# Nanobody variants against a Bacillaceae GNAT acetyltransferase

A lone tryptophan, in a loop just ahead of a helix, marks the site considered here on an acetyltransferase (GNAT) domain-containing protein from Bacillaceae. All structures and effects on binding described below are computed, and none is measured.

Target sequence: MKTTTEVNFTKVTEQQQGAAKDIILEGFKEYFGFIDHTMNPDLNNIYRHYNMNGNAFYVGEIEDWIICTGAITKESESTARIERMSVKKEYRRQGIAQKMLFHLEKQAGKMGYSKIVMETNKEWPSAINLYNTNGYTPFKRDSQRIHMLKEL

Starting nanobody (VHH) sequence: EVQLVESGGGLVQPGGSLRLSCAASGFSIYDNGLIGWVRRAPGKGEELVAYIFPVVGWTDYADSVKGRFTISADISKNTAYLQMNSLRVEDTAVYYCAKYGNEADPEAEHWGQGTLVTVSS

This is the structural model for those sequences.
Amino acid sequence: MKTTTEVNFTKVTEQQQGAAKDIILEGFKEYFGFIDHTMNPDLNNIYRHYNMNGNAFYVGEIEDWIICTGAITKESESTARIERMSVKKEYRRQGIAQKMLFHLEKQAGKMGYSKIVMETNKEWPSAINLYNTNGYTPFKRDSQRIHMLKEL
Amino acid sequence: EVQLVESGGGLVQPGGSLRLSCAASGFSIYDNGLIGWVRRAPGKGEELVAYIFPVVGWTDYADSVKGRFTISADISKNTAYLQMNSLRVEDTAVYYCAKYGNEADPEAEHWGQGTLVTVSS
Repeated sequence: MKTTTEVNFTKVTEQQQGAAKDIILEGFKEYFGFIDHTMNPDLNNIYRHYNMNGNAFYVGEIEDWIICTGAITKESESTARIERMSVKKEYRRQGIAQKMLFHLEKQAGKMGYSKIVMETNKEWPSAINLYNTNGYTPFKRDSQRIHMLKEL
Repeated sequence: EVQLVESGGGLVQPGGSLRLSCAASGFSIYDNGLIGWVRRAPGKGEELVAYIFPVVGWTDYADSVKGRFTISADISKNTAYLQMNSLRVEDTAVYYCAKYGNEADPEAEHWGQGTLVTVSS
């Protein structure tokens, strides 16, 4: 297969935040079968929310099309949280989520973090497997979520 | 070629036990990260029953089977198992072994052909 994954990862701009939100919400619809617009208030102003100190929101672009997202939030001075990972359906199974994850890990290290945490639904085995195959290990679970970590 | 072959299903009385096997070929269950058991009952969707990360030994179960089912793996045989104890009529389903990818995609990459478990008095 010819290269289908020349993806540029850049910080989200104010102009891009609507498209980034749409990709994330489409992923929710796939997993949950619905979208609850009241559950994710950060998505109503991604640019402002992730412009706070210690946070960052990245988009992946092919040419000028946004096709994936990923975000870093500050959990503590030394620990970042990864969240808002999404890939447009037609671009999946091409290693793009793994490339975004690698990008976020590099950026978190540059931002001074030494550990990354994340959580995902325990009923989403492919999402769990993404992190596990990239060096994340489970450390806590609750009724709906599995929590994983990686030392940088 | 990735293949998953389930076996061990059958007819059993309520309260009984069965052990399902999932023989994998074309990949190593140790290196893949996650393998799971999914069931489909008539008129119901798919339910992820249990999964295991063989490398770290992490397991998890659906609430409906917790305490009754045990997932395990024998890496030398490249085989995952589901021990089902205290079976109930509502456990009647076709049980599938599933291999998941490492992209955030809700669908499994590969499925076995399934093995039927019938629990009836």

Numbering is sequential along each chain and follows no antibody scheme. Target residues are marked as such, and all others belong to the binder. Each design is made from, and compared with, the baseline: the best design so far, initially the starting nanobody.

(1) A108P places a proline in CDR3. The starting nanobody cannot be placed reliably on the target, so the alanine's contacts are unknown. Predicted stability is about the same, and the mutation is not kept. The backbone of P108 hydrogen-bonds to target R93, with no evident benefit.

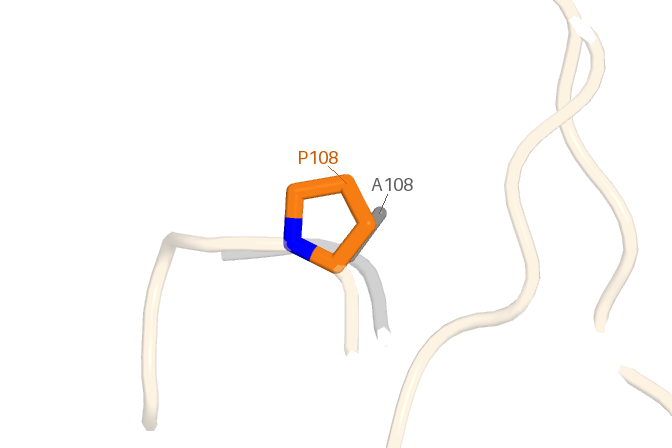
Close-up of A108P, with the old side chain gray and the new one orange; target residues, blue elsewhere, are too distant to be drawn. In every panel, a dashed line is a polar contact in that particular model; the text counts only contacts that most of the models share.

(2) Y100H exchanges a CDR3 tyrosine, whose partners are undefined, for a smaller, more polar ring. It is predicted to destabilize the complex and is dropped. No dependable pose emerges, so the loss of aromatic surface is only a possible cause.

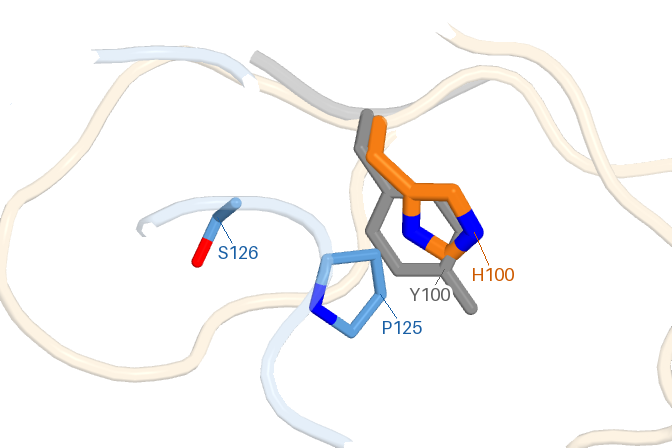
Y100H beside target P125 and S126.

(3) G101T and E103K add a branched side chain and reverse a charge in CDR3, at positions with no assigned contacts. Together they are predicted to destabilize the complex, and neither is kept. The binding geometry remains uncertain, and their effects cannot be separated.

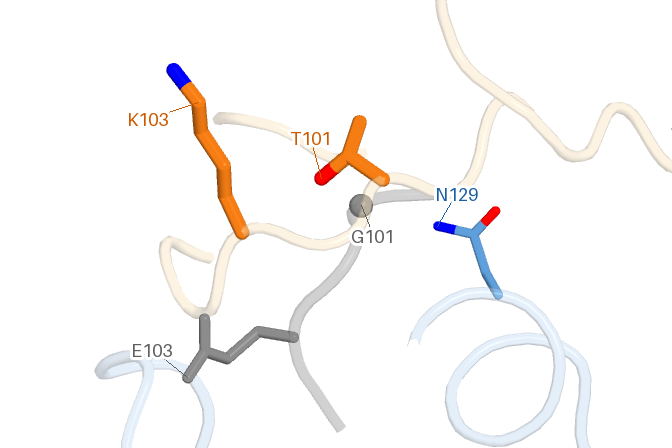
G101T and E103K near target N129, with the old binder laid onto the new pose.

(4) A104E puts an acid in place of a CDR3 alanine whose surroundings are uncertain. The prediction hardly changes, and the baseline stands. No contacts can be confidently assigned to the glutamate either.

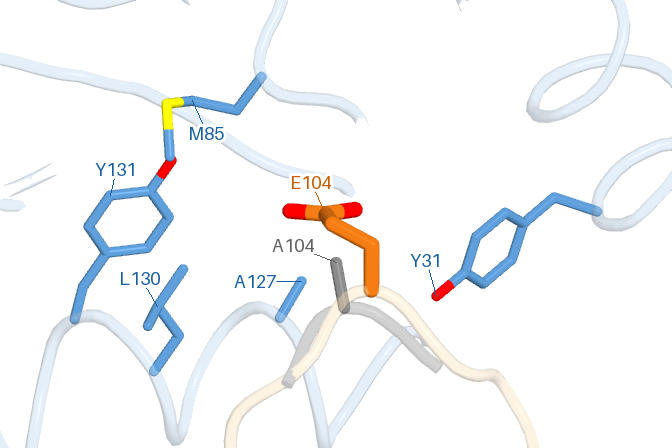
A104E among target Y31, M85, A127, L130 and Y131.

(5) N32E replaces a neutral CDR1 amide, also without known partners, with a longer, charged side chain. The complex is expected to be about as stable as before, and asparagine stays. The pose is still unresolved.

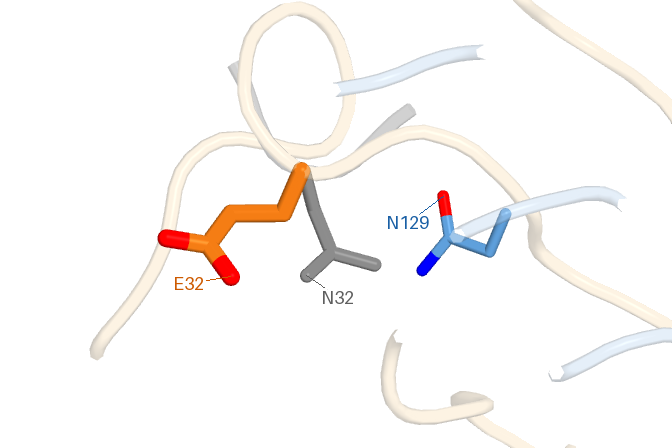
N32E next to target N129.

(6) W58Q trades a CDR2 tryptophan of undetermined contacts for a flexible amide. Destabilization is predicted, so the tryptophan is retained. Losing the broad indole ring may cost packing, although no reliable pose confirms this.

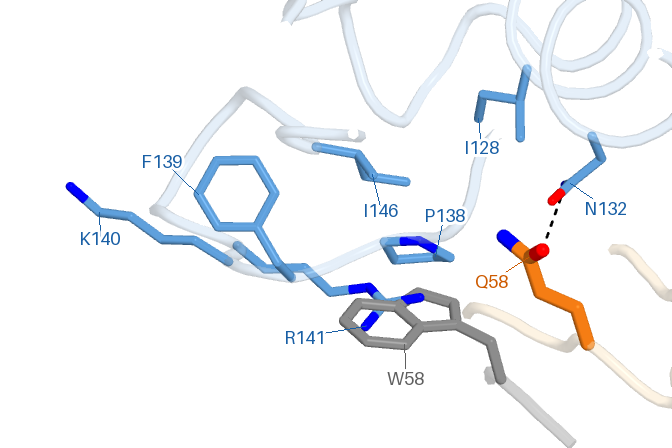
W58Q with target I128, P138, R141 and I146.

(7) D105P substitutes proline for a CDR3 aspartate with no established partners. The mutation is predicted to destabilize the complex and is set aside. Proline removes a charge and a backbone hydrogen-bond donor while constraining the loop, but the model is too uncertain to show which matters.

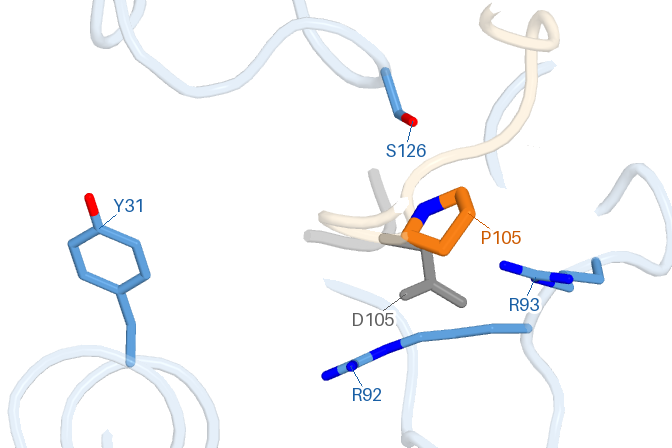
D105P near target Y31, R92, R93 and S126.

(8) F53L converts a CDR2 phenylalanine, its contacts likewise unknown, into a smaller aliphatic residue. This is predicted to stabilize the complex greatly, and the design becomes the baseline. The binder now has a defined pose, with L53 against target I128, N132 and P138. Leucine plausibly fits this patch between helix and strand better than a rigid ring does.

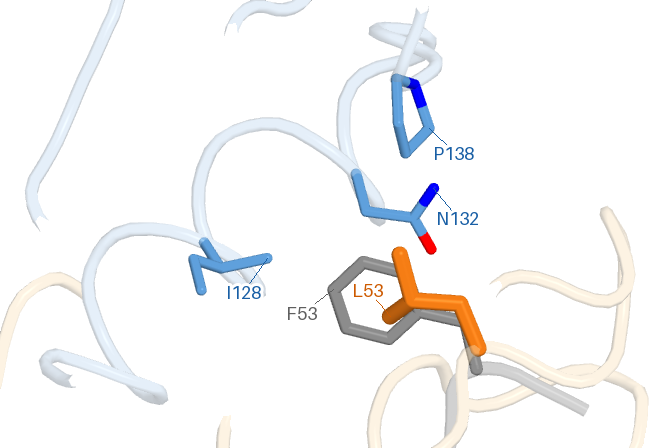
F53L with target I128, N132 and P138.

(9) Y51H alters a CDR2 tyrosine that rests on target I128. A large destabilization is predicted, and the tyrosine stays. The binder no longer has a dependable pose. The smaller, more polar histidine probably covers the hydrophobic isoleucine less well.

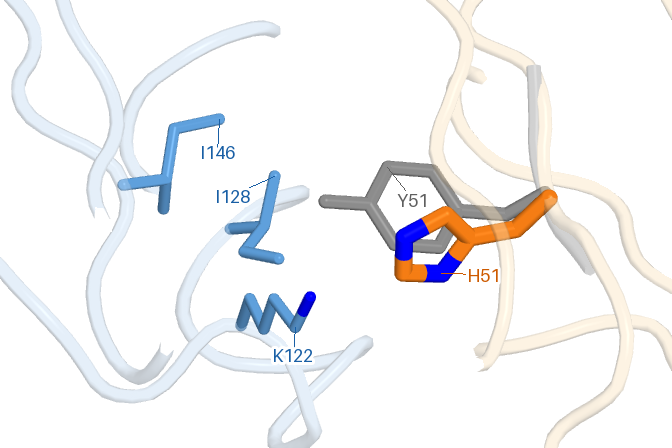
Y51H near target K122, I128 and I146.

(10) E103L replaces a CDR3 glutamate that lies against target R93 and G95 and hydrogen-bonds to the backbone of the latter. It is predicted to destabilize the complex strongly and is discarded. The pose becomes uncertain, possibly because leucine can neither accept that hydrogen bond nor complement the arginine's charge.

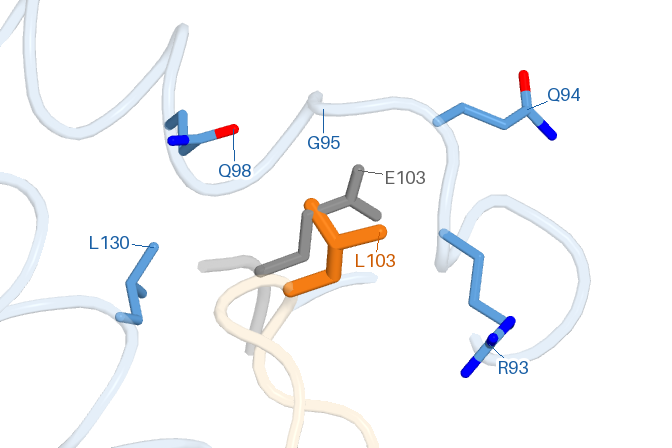
E103L with target R93, Q94, G95, Q98 and L130.

(11) E103D shortens the same glutamate beside target R93 and G95 while keeping its charge. The predicted effect is neutral, leaving the baseline unchanged. D103 packs against target R93, forms a salt bridge with it and hydrogen-bonds to its backbone, while N102 gains a hydrogen bond to target T133. Two losses may offset these gains: the L34 backbone hydrogen bond to target N129 and the D63 salt bridge to target K122.

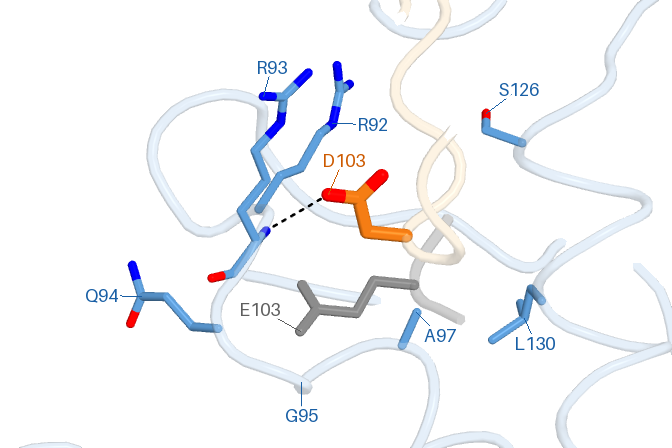
E103D with target R92, R93, G95 and S126.

(12) V55R changes a CDR2 valine with no persistent target contact, and A104L enlarges a CDR3 alanine that only grazes target R92 and S126. The pair is predicted to stabilize the complex, and both mutations enter the baseline. R55 finds no lasting partner. L104 nestles among target M85, S86, A97, A127 and L130, and its backbone hydrogen-bonds to target R92. Filling this largely nonpolar pocket is a plausible explanation, but neither mutation is tested alone.

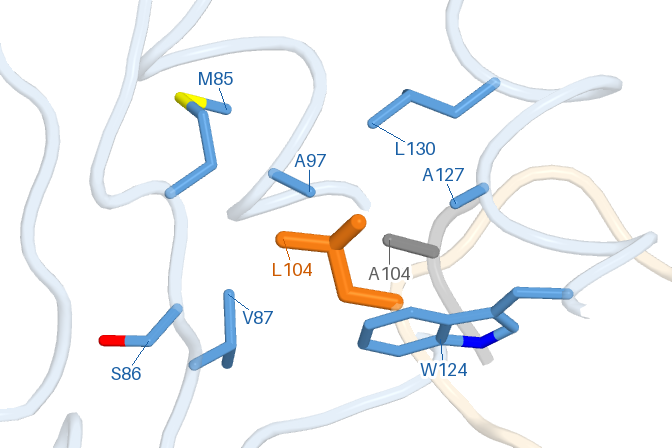
A104L among target M85, S86, A97, W124, A127 and L130.

(13) E107G and E109Y remove two CDR3 acids, of which E107 hydrogen-bonds through its backbone to target R93 and E109 just brushes that arginine. Predicted stability is essentially unchanged, and neither is adopted. The G107 backbone bonds to target S126, while the E103 backbone loses its bond to that serine. Y109 leans on target R93, L53 adds packing with target P138, and W58 with target F139 and K140. The gains and losses appear to balance.

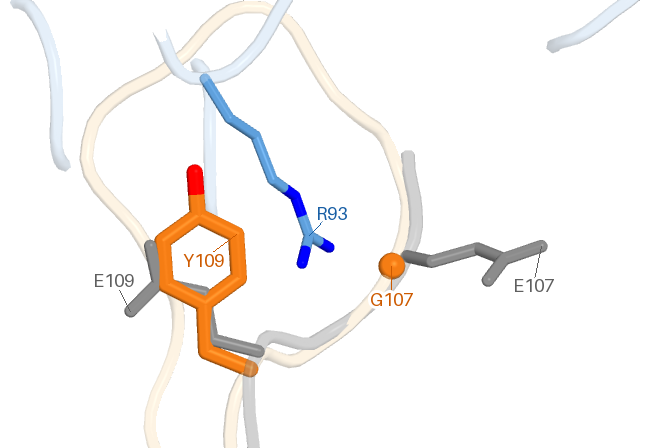
E107G and E109Y near target R93.

(14) E103D is made on the baseline that now carries R55 and L104. Here the glutamate touches target R93, hydrogen-bonds to the backbone of target G95 and uses its own backbone to bond to target S126. The mutation is predicted to stabilize the complex and is carried forward. D103 stays against target R93 and forms a salt bridge with it, while the L104 backbone hydrogen bond moves from target R92 to target W124. Since the same mutation is neutral in design 11, its benefit probably depends on context, perhaps on how the neighboring leucine seats the loop.

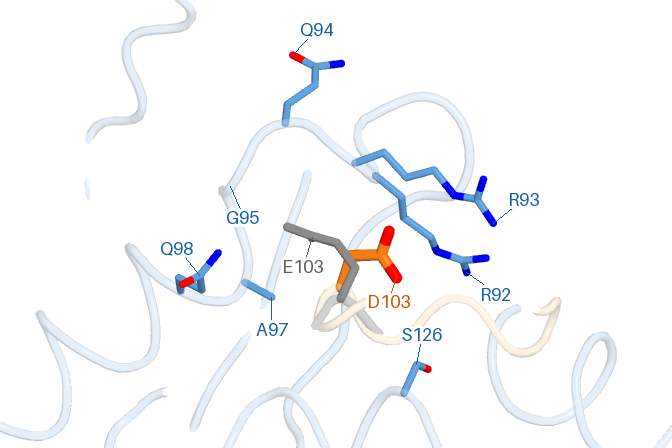
E103D with target R92, R93, G95, A97 and S126.

(15) E109D shortens the CDR3 acid that lightly touches target R93. The complex is predicted to be about equally stable, and glutamate is retained. D109 forms a salt bridge with target R93, which may add little because D103 already pairs with that arginine.

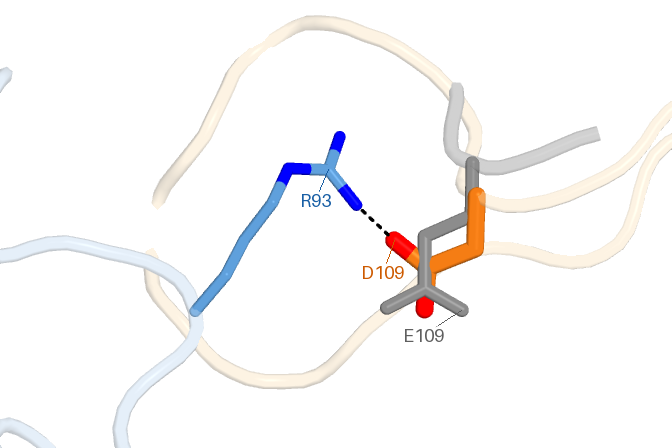
E109D beside target R93.

(16) L53F restores the CDR2 ring where leucine meets target I128 and N132, and L104V shortens the CDR3 residue lodged among target M85, S86, A97, A127 and L130. The combination is predicted to destabilize the complex greatly and is not kept. F53 touches the same two residues. V104 contacts target M85, S86 and V87 but no longer target A97, A127 or L130, and its backbone bond shifts from target W124 to target Y31. D103 leaves target R93 for backbone bonds to target S126 and A127, V56 loses target P138, and Y51 gains a bond to the backbone of target K122. Design 8 suggests that phenylalanine contributes to the penalty; an underfilled pocket may add to it.

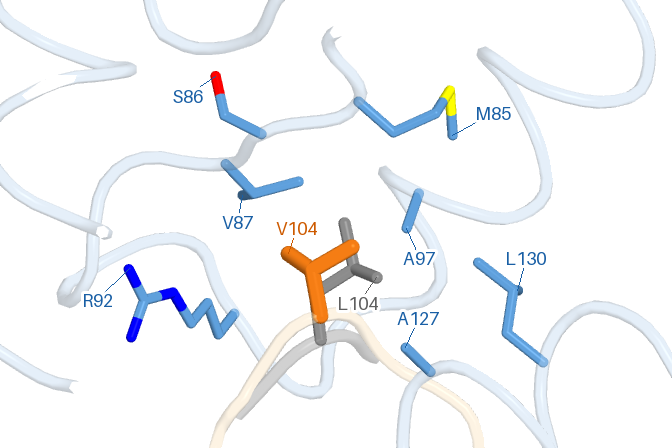
L104V among target M85, S86, V87, A97, A127 and L130.

(17) N102L replaces a CDR3 asparagine that contacts target N129 and L130 and hydrogen-bonds to target T133. No appreciable change in stability is predicted, and the baseline holds. L102 lies against all three and target Q98. Y100 gains contact with target S126, while D103 trades its salt bridge to target R93 for packing against target R92 and a hydrogen bond to the backbone of target A97. Added packing seems to compensate for the lost polar interactions.

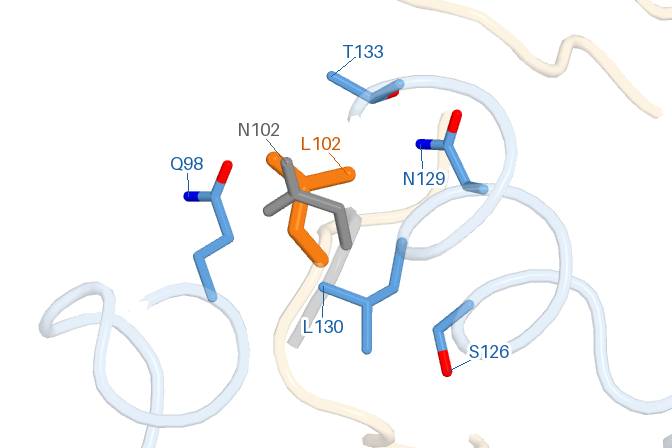
N102L with target Q98, S126, N129, L130 and T133.

(18) L53F is combined with Y100E. In the baseline, L53 in CDR2 contacts target I128 and N132, and Y100 in CDR3 rests on target P125 with a backbone hydrogen bond to target N129. Strong destabilization is predicted, and both mutations are dropped. The new residues keep the same partners, so their contacts alone do not explain the result. Elsewhere, D103 loses its salt bridge to target R93 and L104 its bond to target W124, although D103 gains contacts with target R92 and A97, and Y51 with target K122. Designs 2 and 8 suggest that either position could contribute.

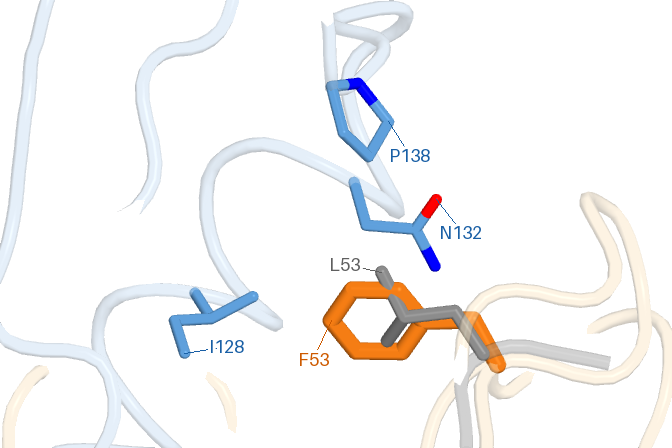
L53F with target I128, N132 and P138.

The best design overall is design 14, which carries F53L, V55R, E103D and A104L. Its complex is predicted to be far more stable than that of the starting nanobody, and its interface is modelled with moderate confidence.

Final sequence: EVQLVESGGGLVQPGGSLRLSCAASGFSIYDNGLIGWVRRAPGKGEELVAYILPRVGWTDYADSVKGRFTISADISKNTAYLQMNSLRVEDTAVYYCAKYGNDLDPEAEHWGQGTLVTVSS

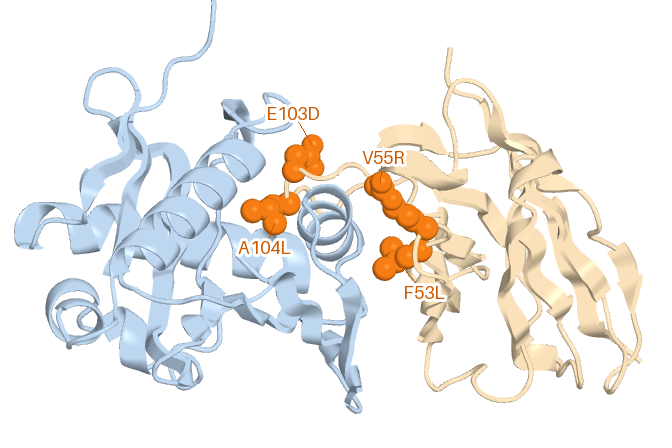
The whole final complex, with the target pale blue, the binder pale orange and side chains that differ from the start as orange spheres.

On this target, the predictions favor hydrophobic coverage by CDR2. Leucine at position 53, against target I128 and N132, gives the clearest single gain. It is flanked by large aromatics, with Y51 on target I128 and W58 on target P138, R141 and I146.

In CDR3, they favor tyrosine at 100 over target P125 and an acid at 103 beside target R93, preferably aspartate once R55 and L104 are present. D105 pairs with both target R92 and R93. Leucine at 104 fills the pocket lined by target M85, A97, A127 and L130, although its contribution is never isolated. Backbone hydrogen bonds from N32, Y100 and G101 converge on target N129.

The predictions argue against phenylalanine at 53, histidine at 51 or 100, glutamine at 58, leucine at 103 and proline at 105. The mutations tried at 32, 102 and 107 to 109 bring no predicted gain, even where they add contacts.